Gp21 and a nanobody: the interface, edit by edit

The target is Gp21 from Enquatrovirus, possibly one domain of it: MKVNVLRRKKVPFFQINCGSCFQHDDDYYMKCSYQSKEHFYGVNLQTGHLFTFDNNDFVYPVTLEACIPDPLNK

The starting binder is a nanobody, numbered sequentially along its chain: QVQLVESGGGLVQPGGSLRLSCAASGFTFSKYQMNWYRQVPGQGLEWVTSIDKDGDTIYADSVKGRFTVSRDNPKSTVSLQMNSLKPEDTGVYYCMARLPLYEGDYHWGQGTQVTVSS

Predicted structure:
């Protein structure tokens, strides 16, 4: 029996839509709509830092959900 | 300090082959994506190919099927095998590494000339 373990698909950064999220290294980002003449950007969702990305940087697309915690459940 | 040194360029006839090499030092090579760019005379800098830390590759349409990028992490080298060369492949070929992403810390080699001419 052949067993295949599905690995996460990575894509070049240019394939991420603005406003969509991706993982690079161990951190999570959202692709920014702002771009300069020479640079593209993602904001680190944990720190708020703005990072530069090149179109052909490999990243992992992710679907992220933001939640407002229910204070009564704690 | 980060250093990238390209080699293997030269003069070759159309249809010929060349193998470029980029020797890297001053950083943990195996952790970073490596990239090849070329400067075509009278034109801007053009991205050619990239290879990430896991060995996954992506190629510009103009070189796909003719060029093959590879890396040797123990030797801290990235190589570009160029087959079926055309006159439009003429240019100065650079390797590039970007570390870390926060400040866009770009490191370029000095380049190696590739000339494809009869």

Every structure and outcome below is computed, a model's estimate of how well the two proteins bind, and none has been measured.

Step 1. The edits are p.Ser50Gly and p.Ile58Phe in CDR2 and p.Leu101Gly in CDR3. Together they give a better predicted binder, and all three enter the template. Binder Ile58 rests against target Pro12 and Phe58; Phe58 in its place keeps both and adds target Lys10 and Val11. Leu101 gives up its packing on target His24, Phe51 and Phe53, and Gly101 makes no lasting contact. Position 50 only grazes the target before and after. The larger aromatic surface at position 58 may help, but the three edits are not separated here.

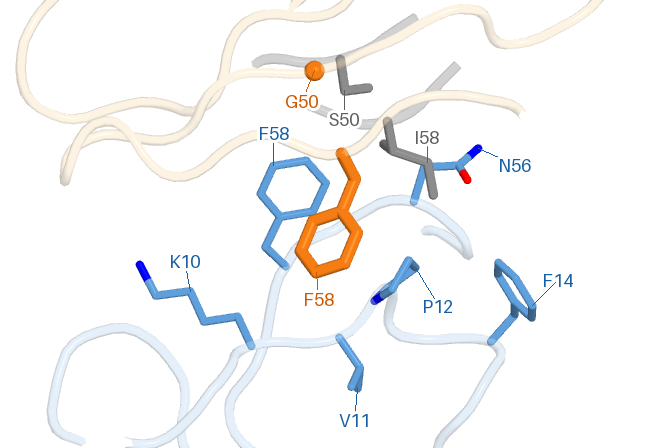
p.Ile58Phe and p.Ser50Gly, with the old side chains in gray, the new ones in orange, and target Lys10, Val11, Pro12, Phe14, Asn56 and Phe58 in blue. These views use one predicted model apiece and draw its polar contacts as dashes; the text goes by what most predictions agree on, which may be fewer bonds.

Step 2. The edit is p.Arg98Ile, in CDR3. Predicted binding is sharply reduced, and the template stays as it was. Arg98 forms a salt bridge with target Asp57, hydrogen-bonds to the backbone of Thr52, and packs on Phe53 and Asp54. With isoleucine the model settles on no reliable placement, so there are no new contacts to read. The likely reason is charge: isoleucine cannot answer the acidic residues on this part of the target.

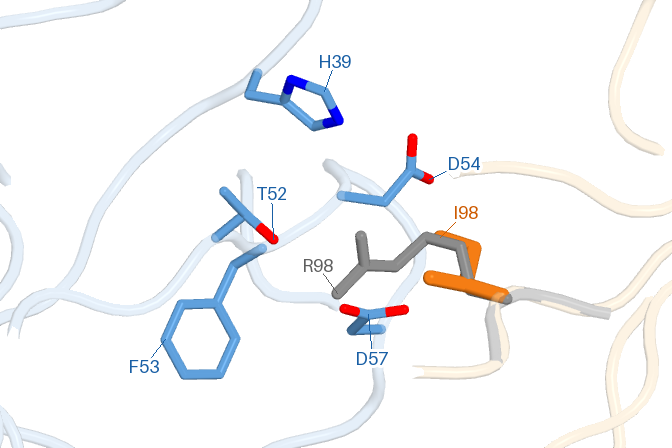
p.Arg98Ile laid onto the earlier design's pose, with target His39, Thr52, Phe53, Asp54 and Asp57.

Step 3. The edit is p.Asn35Tyr, in CDR1. Predicted affinity falls steeply, and the edit is dropped. Asn35 makes only slight contact with target Asn56, and the tyrosine variant has no pose that can be trusted. So small a contact does not explain so large a loss.

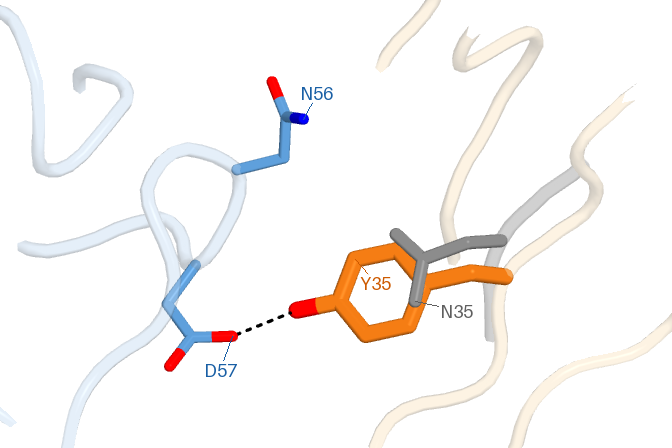
p.Asn35Tyr, with target Asn56 and Asp57.

Step 4. The edit is p.Asn35Ser, at the same CDR1 position. This too is a far poorer predicted binder, and the template is unchanged. Serine is smaller than asparagine where tyrosine is larger, yet again the model offers no dependable pose. Since both directions fail at a residue that hardly meets the target, Asn35 may matter mainly within the nanobody itself, though the contacts cannot show this.

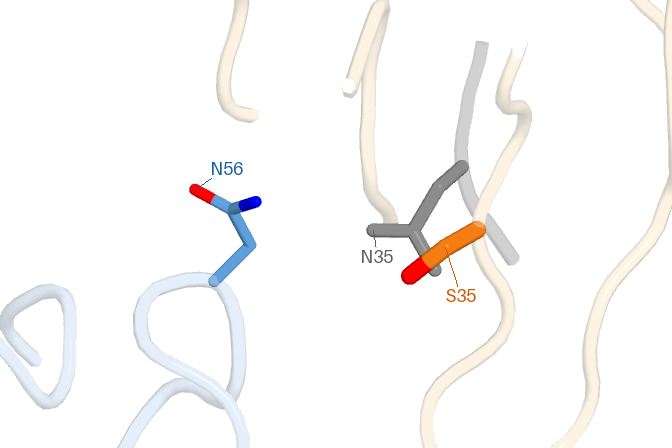
p.Asn35Ser, with target Asn56.

Step 5. The edits are p.Thr57Ile in CDR2 and p.Tyr106Glu in CDR3. Predicted binding is improved, and both are carried forward. Residue 57 merely skims target Phe58 with either side chain. Tyr106 packs on target Asp54 and hydrogen-bonds to it, whereas Glu106 places a like charge nearby, which looks unfavorable by itself. Elsewhere, Arg98 gains a salt bridge with Asp54 and packing on Asp57 while losing its packing on Phe53, and Pro100 now packs on target His24. The stronger arginine pairing may outweigh the repulsion, but the pair cannot be split into separate contributions.

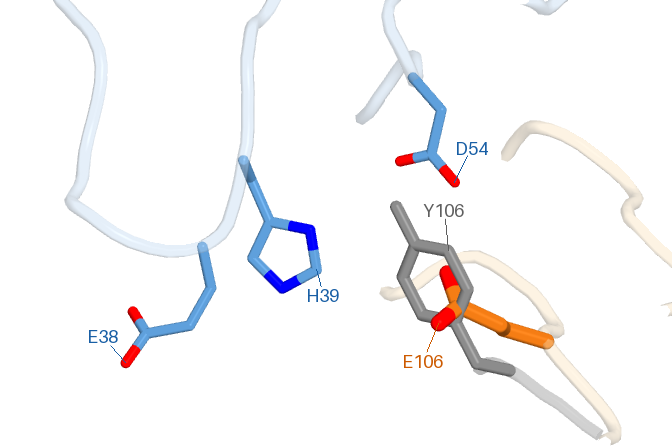
p.Tyr106Glu, with target Glu38, His39 and Asp54.

Step 6. The edits are p.Gln33Ser in CDR1, p.Phe58Leu in CDR2 and p.Gly101Lys in CDR3. The result is a far poorer predicted binder, and none is kept. Gln33 hydrogen-bonds to the backbone of target Asn56 and Phe58 and packs on Phe58; Ser33 holds no steady contact. Leu58 keeps target Val11, Pro12 and Phe58 but releases Lys10. Lys101 retains the backbone hydrogen bonds to Thr52 that Gly101 makes. The clearest loss is at position 33, where serine is probably too short to replace glutamine, though the other edits may share the blame.

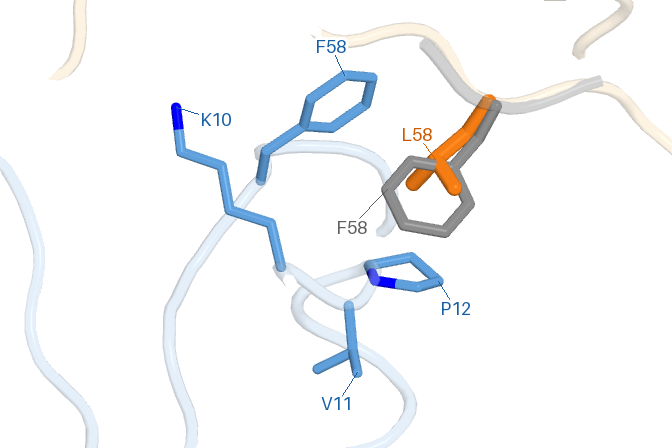
p.Phe58Leu, with target Lys10, Val11, Pro12 and Phe58.

Step 7. The edits are p.Gly50Leu and p.Asp52Asn in CDR2 and p.Arg98Gln in CDR3. Predicted affinity falls a long way, and the template stands. Asp52 forms a salt bridge with target Lys10 and packs on Phe58, while Arg98 pairs with Asp54 and Asp57 and hydrogen-bonds to the backbone of Thr52. Gly50 scarcely reaches Phe58. The variant has no trustworthy pose. Two charged side chains become neutral, which plausibly costs the salt bridges on both sides of the interface, but no single edit can be held responsible.

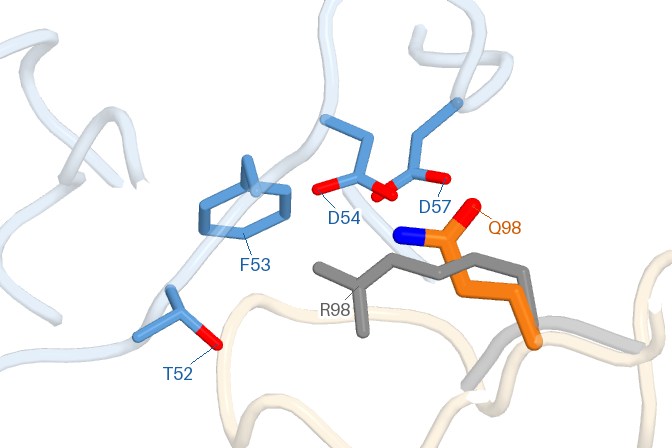
p.Arg98Gln laid onto the earlier design's pose, with target Thr52, Phe53, Asp54 and Asp57.

Step 8. The edit is p.Gly101Lys, in CDR3, now on its own. Predicted binding is reduced, plainly but less drastically than in the previous step, and glycine stays. Lys101 gains packing on target His24, Phe51 and Phe53, and keeps one of the two backbone hydrogen bonds with Thr52. The other is lost, as is Arg98's hydrogen bond to the Thr52 backbone. It seems that the new packing does not repay the lost polar contacts.

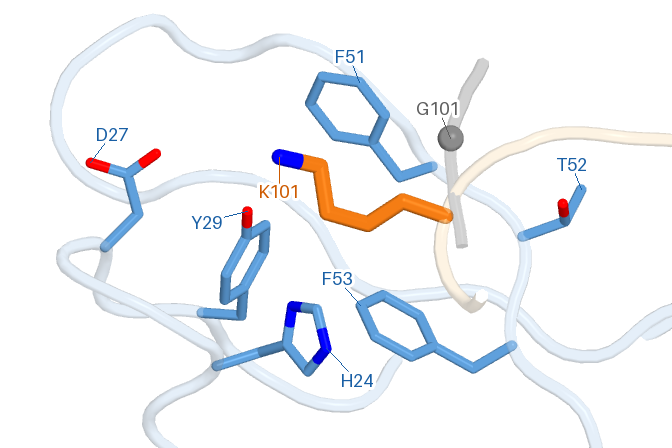
p.Gly101Lys, with target His24, Asp27, Tyr29, Phe51, Thr52 and Phe53.

Step 9. The edit is p.Phe58Ile, which restores the original CDR2 residue. It makes a better predicted binder, and isoleucine rejoins the template. Ile58 still packs on target Val11, Pro12 and Phe58, losing only Lys10, and binder Tyr37 gains a hydrogen bond to target Asn56. A compact hydrophobic side chain seems to be enough for this greasy patch.

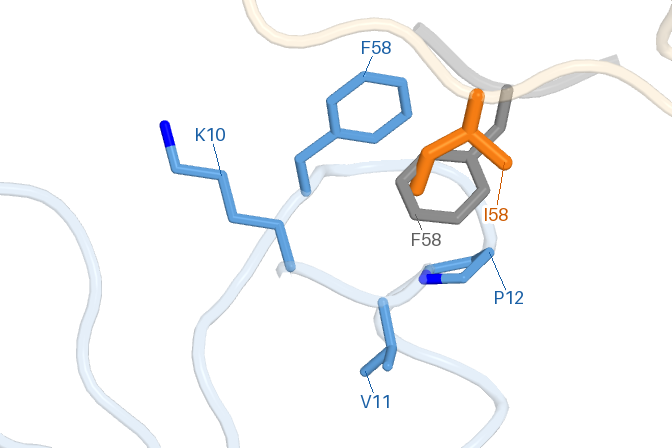
p.Phe58Ile, with target Lys10, Val11, Pro12 and Phe58.

Step 10. The edit is p.Ile58Tyr. Predicted binding is heavily reduced, and isoleucine remains. Tyr58 keeps target Pro12 and Phe58, loses Val11, and adds a hydrogen bond to Gln15; nearby, Asp52 also packs on Lys10. Phenylalanine served here earlier, so aromatic bulk alone is a poor explanation. The polar hydroxyl may be what suits this hydrophobic patch badly.

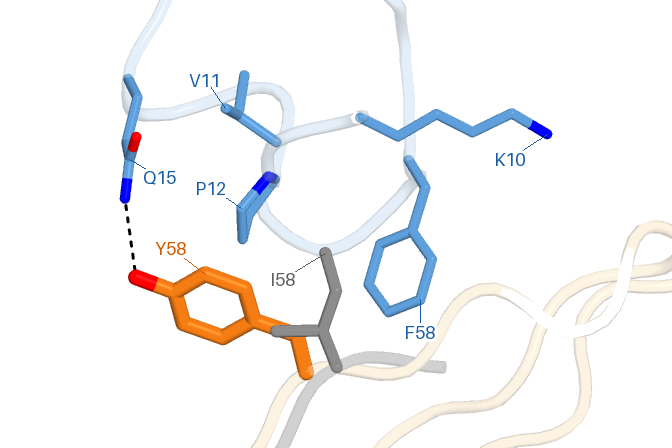
p.Ile58Tyr, with target Lys10, Val11, Pro12, Gln15 and Phe58.

Step 11. The edits are p.Ile58Val in CDR2 and p.Arg98Tyr in CDR3. Together they yield a far poorer predicted binder, and neither is adopted. Val58 keeps target Pro12 and Phe58 but not Val11. Tyr98 hydrogen-bonds to Thr52 and packs on Thr52, Phe53 and Asp54, yet both of arginine's salt bridges, to Asp54 and Asp57, are gone. Pro100 also loses its packing on His24, Phe53 and Asp57, while Gln33 gains packing on Asp57 and binder Asp105 a hydrogen bond to target His39. Loss of the positive charge is the likeliest cause, with valine's share unknown.

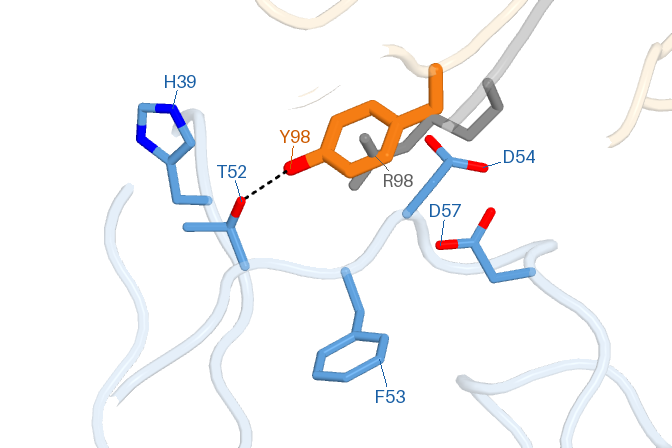
p.Arg98Tyr, with target His39, Thr52, Phe53, Asp54 and Asp57.

Step 12. The edits are p.Gln33His in CDR1, p.Asp56Thr in CDR2 and p.Gly104Ser in CDR3. Predicted affinity drops severely, and the template is kept. His33 loses glutamine's hydrogen bonds to the backbone of target Asn56 and Phe58 and just brushes His24. Thr56 packs on Lys10 and Phe58 but cannot keep aspartate's salt bridge with Lys10. Residue 104 matters little by contact, though the backbone hydrogen bond from neighboring Glu103 to Thr52 disappears, and binder Asp54 comes near the like charge of target Asp25. Lost polar and charged pairings fit the result, without showing which edit weighs most.

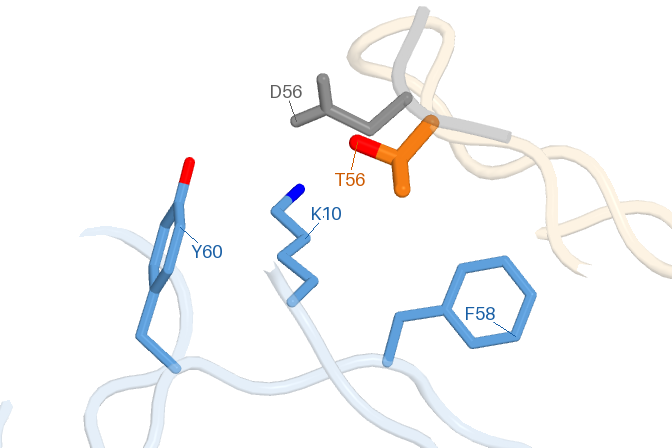
p.Asp56Thr, with target Lys10, Phe58 and Tyr60.

Step 13. The edit is p.Tyr102Gln, in CDR3. Predicted binding is improved, and glutamine joins the template. Tyr102 only skims target Leu50, Phe51 and Thr52. Gln102 hydrogen-bonds to His49 and packs on His49 and Phe51, at the cost of Glu103's backbone hydrogen bond to Thr52. A polar side chain that can pair with the histidine probably suits this spot better.

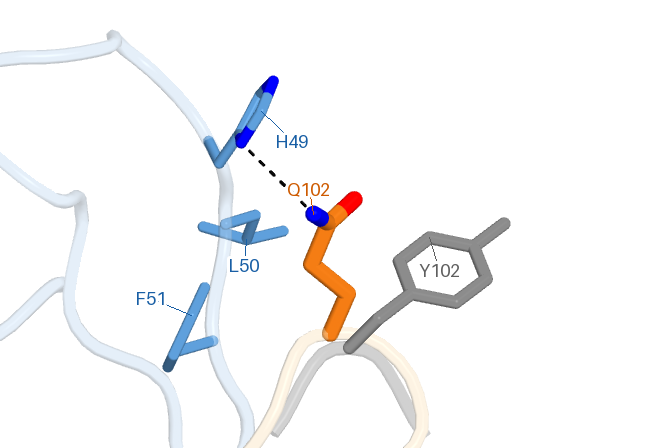
p.Tyr102Gln, with target His49, Leu50 and Phe51.

Step 14. The edits are p.Asp52Tyr and p.Ile57Asp, both in CDR2. This is a much poorer predicted binder, and both are discarded. Asp52 holds its salt bridge with target Lys10 and packs on Phe58; Ile57 touches Phe58 only lightly. No credible pose emerges for the variant. Tyrosine lacks the negative charge that pairs with Lys10, a probable part of the loss, but the aspartate at 57 is not tested apart.

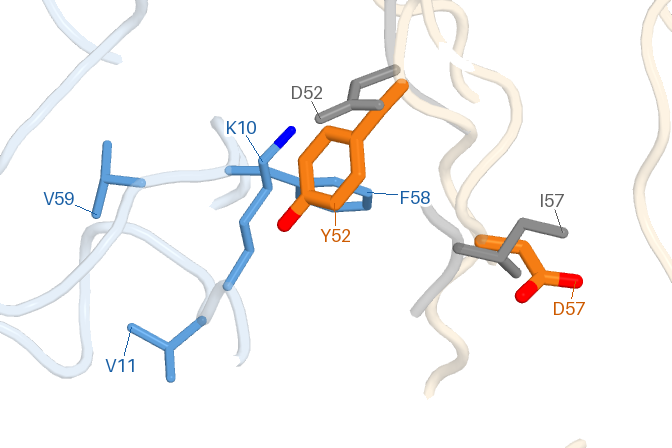
p.Asp52Tyr and p.Ile57Asp laid onto the earlier design's pose, with target Lys10, Val11, Phe58 and Val59.

Step 15. The edit is p.Gly50Pro, in CDR2. Predicted affinity falls greatly, and glycine stays. Gly50 has little more than a passing contact with target Phe58, and the proline variant lacks a reliable pose. There may simply be little room for a bulkier residue here, though the contacts do not prove it.

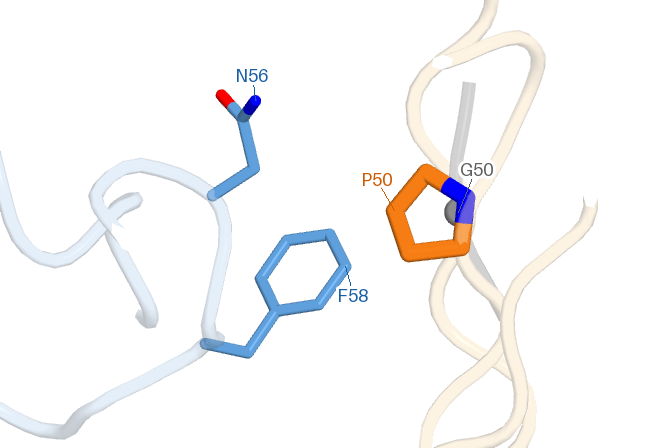
p.Gly50Pro, with target Asn56 and Phe58.

Step 16. The edits are p.Gln33Ser in CDR1 and p.Gly101Lys in CDR3. Predicted binding is much reduced, and the template does not change. Ser33 trades glutamine's hydrogen bonds to the backbone of Asn56 and Phe58, and its packing on Asp57 and Phe58, for one hydrogen bond to target Asp25. Lys101 loses the backbone hydrogen bonds to Thr52, Pro100 leaves Phe53, and the whole binder shifts. Serine's shorter reach probably contributes, alongside a lysine already unfavorable when tried alone.

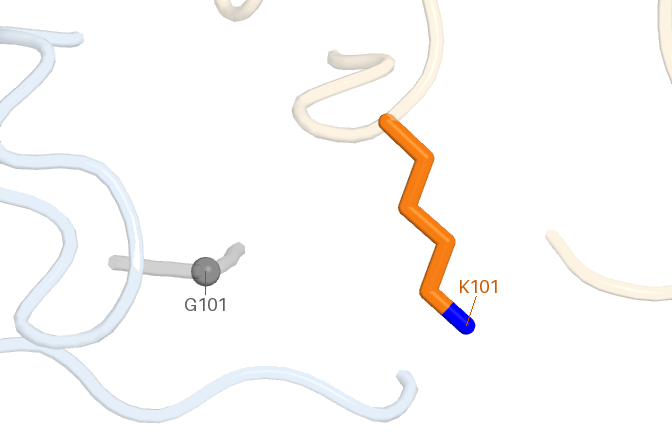
p.Gly101Lys with the old binder laid onto the new pose, where no target residue is close enough to be drawn.

Step 17. The edits are p.Gly50Tyr and p.Lys53Asp, both in CDR2. They make a far poorer predicted binder and are left out. Lys53 forms a salt bridge with target Asp25, while Gly50 hardly meets Phe58. The model gives the variant no firm pose. Aspartate at 53 would set like charges against each other, a plausible cost, but the bulky tyrosine may be equally to blame.

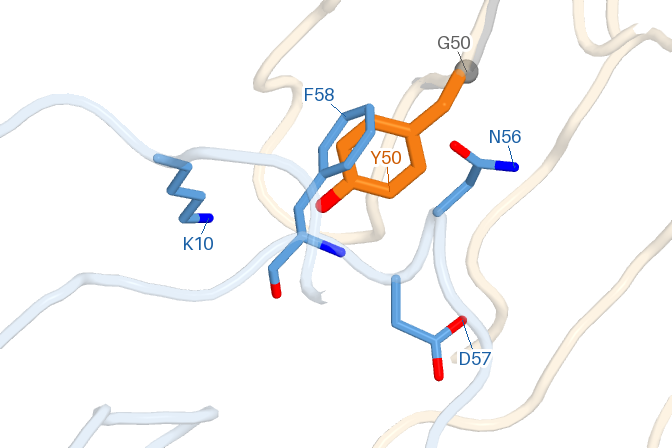
p.Gly50Tyr laid onto the earlier design's pose, with target Lys10, Asn56, Asp57 and Phe58.

Step 18. The edit is p.Ile58Leu. Predicted binding is essentially unchanged, and the template keeps isoleucine. Both side chains pack on target Val11, Pro12 and Phe58, as expected of two hydrophobic residues of equal size.

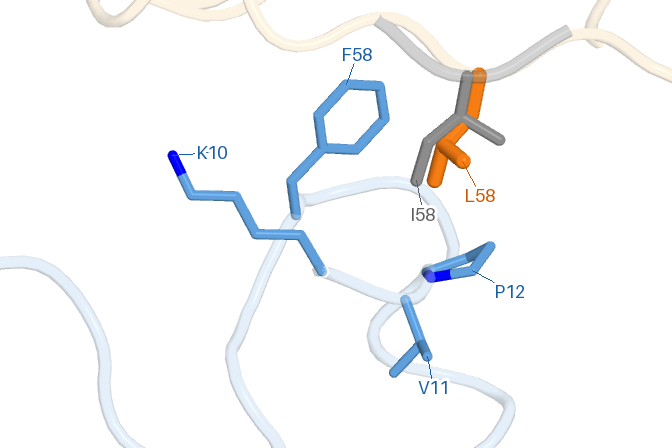
p.Ile58Leu, with target Lys10, Val11, Pro12 and Phe58.

Step 19. The edit is p.Ile51Leu, in CDR2. Predicted affinity neither rises nor falls appreciably, and isoleucine remains. Either residue makes only faint contact with target Phe58, so a swap between such similar side chains has little to alter.

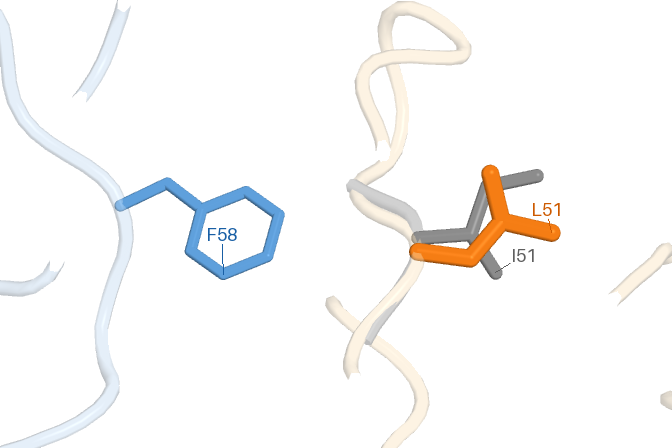
p.Ile51Leu, with target Phe58.

The best design is therefore the template left by step 13, a far better predicted binder than the start. It carries Gly50, Ile57, Gly101, Gln102 and Glu106, with the original Ile58: QVQLVESGGGLVQPGGSLRLSCAASGFTFSKYQMNWYRQVPGQGLEWVTGIDKDGDIIYADSVKGRFTVSRDNPKSTVSLQMNSLKPEDTGVYYCMARLPGQEGDEHWGQGTQVTVSS

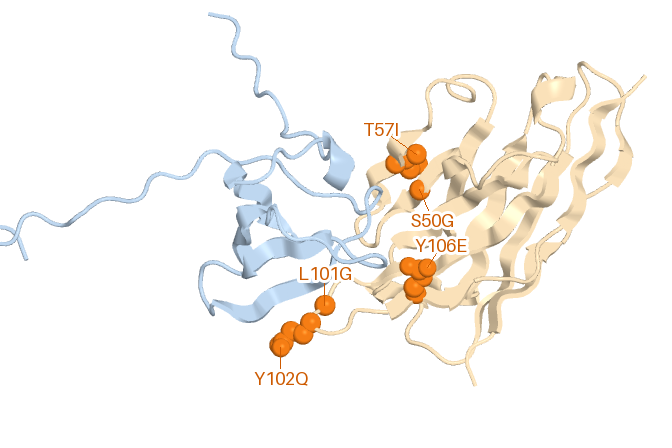
The whole final complex, with the target in pale blue, the binder in pale orange, and the side chains that differ from the start as orange spheres.

What this target wants from a binder, as far as the predictions go, is matched charge around a hydrophobic patch. Arginine at 98 is the firmest requirement: it faces target Asp54 and Asp57, and every replacement fails badly, isoleucine even on its own. Acids at 52 and 56 suit Lys10, and a lysine at 53 suits Asp25, though these were only ever changed in company. Glutamine at 33 reaches the backbone of Asn56 and Phe58, and its replacements also failed only alongside other edits.

Position 58 calls for a hydrophobic side chain against Val11, Pro12 and Phe58. Isoleucine and leucine are predicted to be equivalent, phenylalanine somewhat poorer, and tyrosine is best avoided. Glutamine at 102 is favored over tyrosine beside His49. Glycine at 101 is favored over lysine, next to Thr52.

Some positions matter beyond their contacts. Asn35 tolerates neither tyrosine nor serine, and Gly50 does not accept proline; leucine and tyrosine there failed in combinations. Glu106 remains a puzzle, since it arrived with Ile57 in an improved design yet sits near the like charge of Asp54, so it is no general case for placing acids there.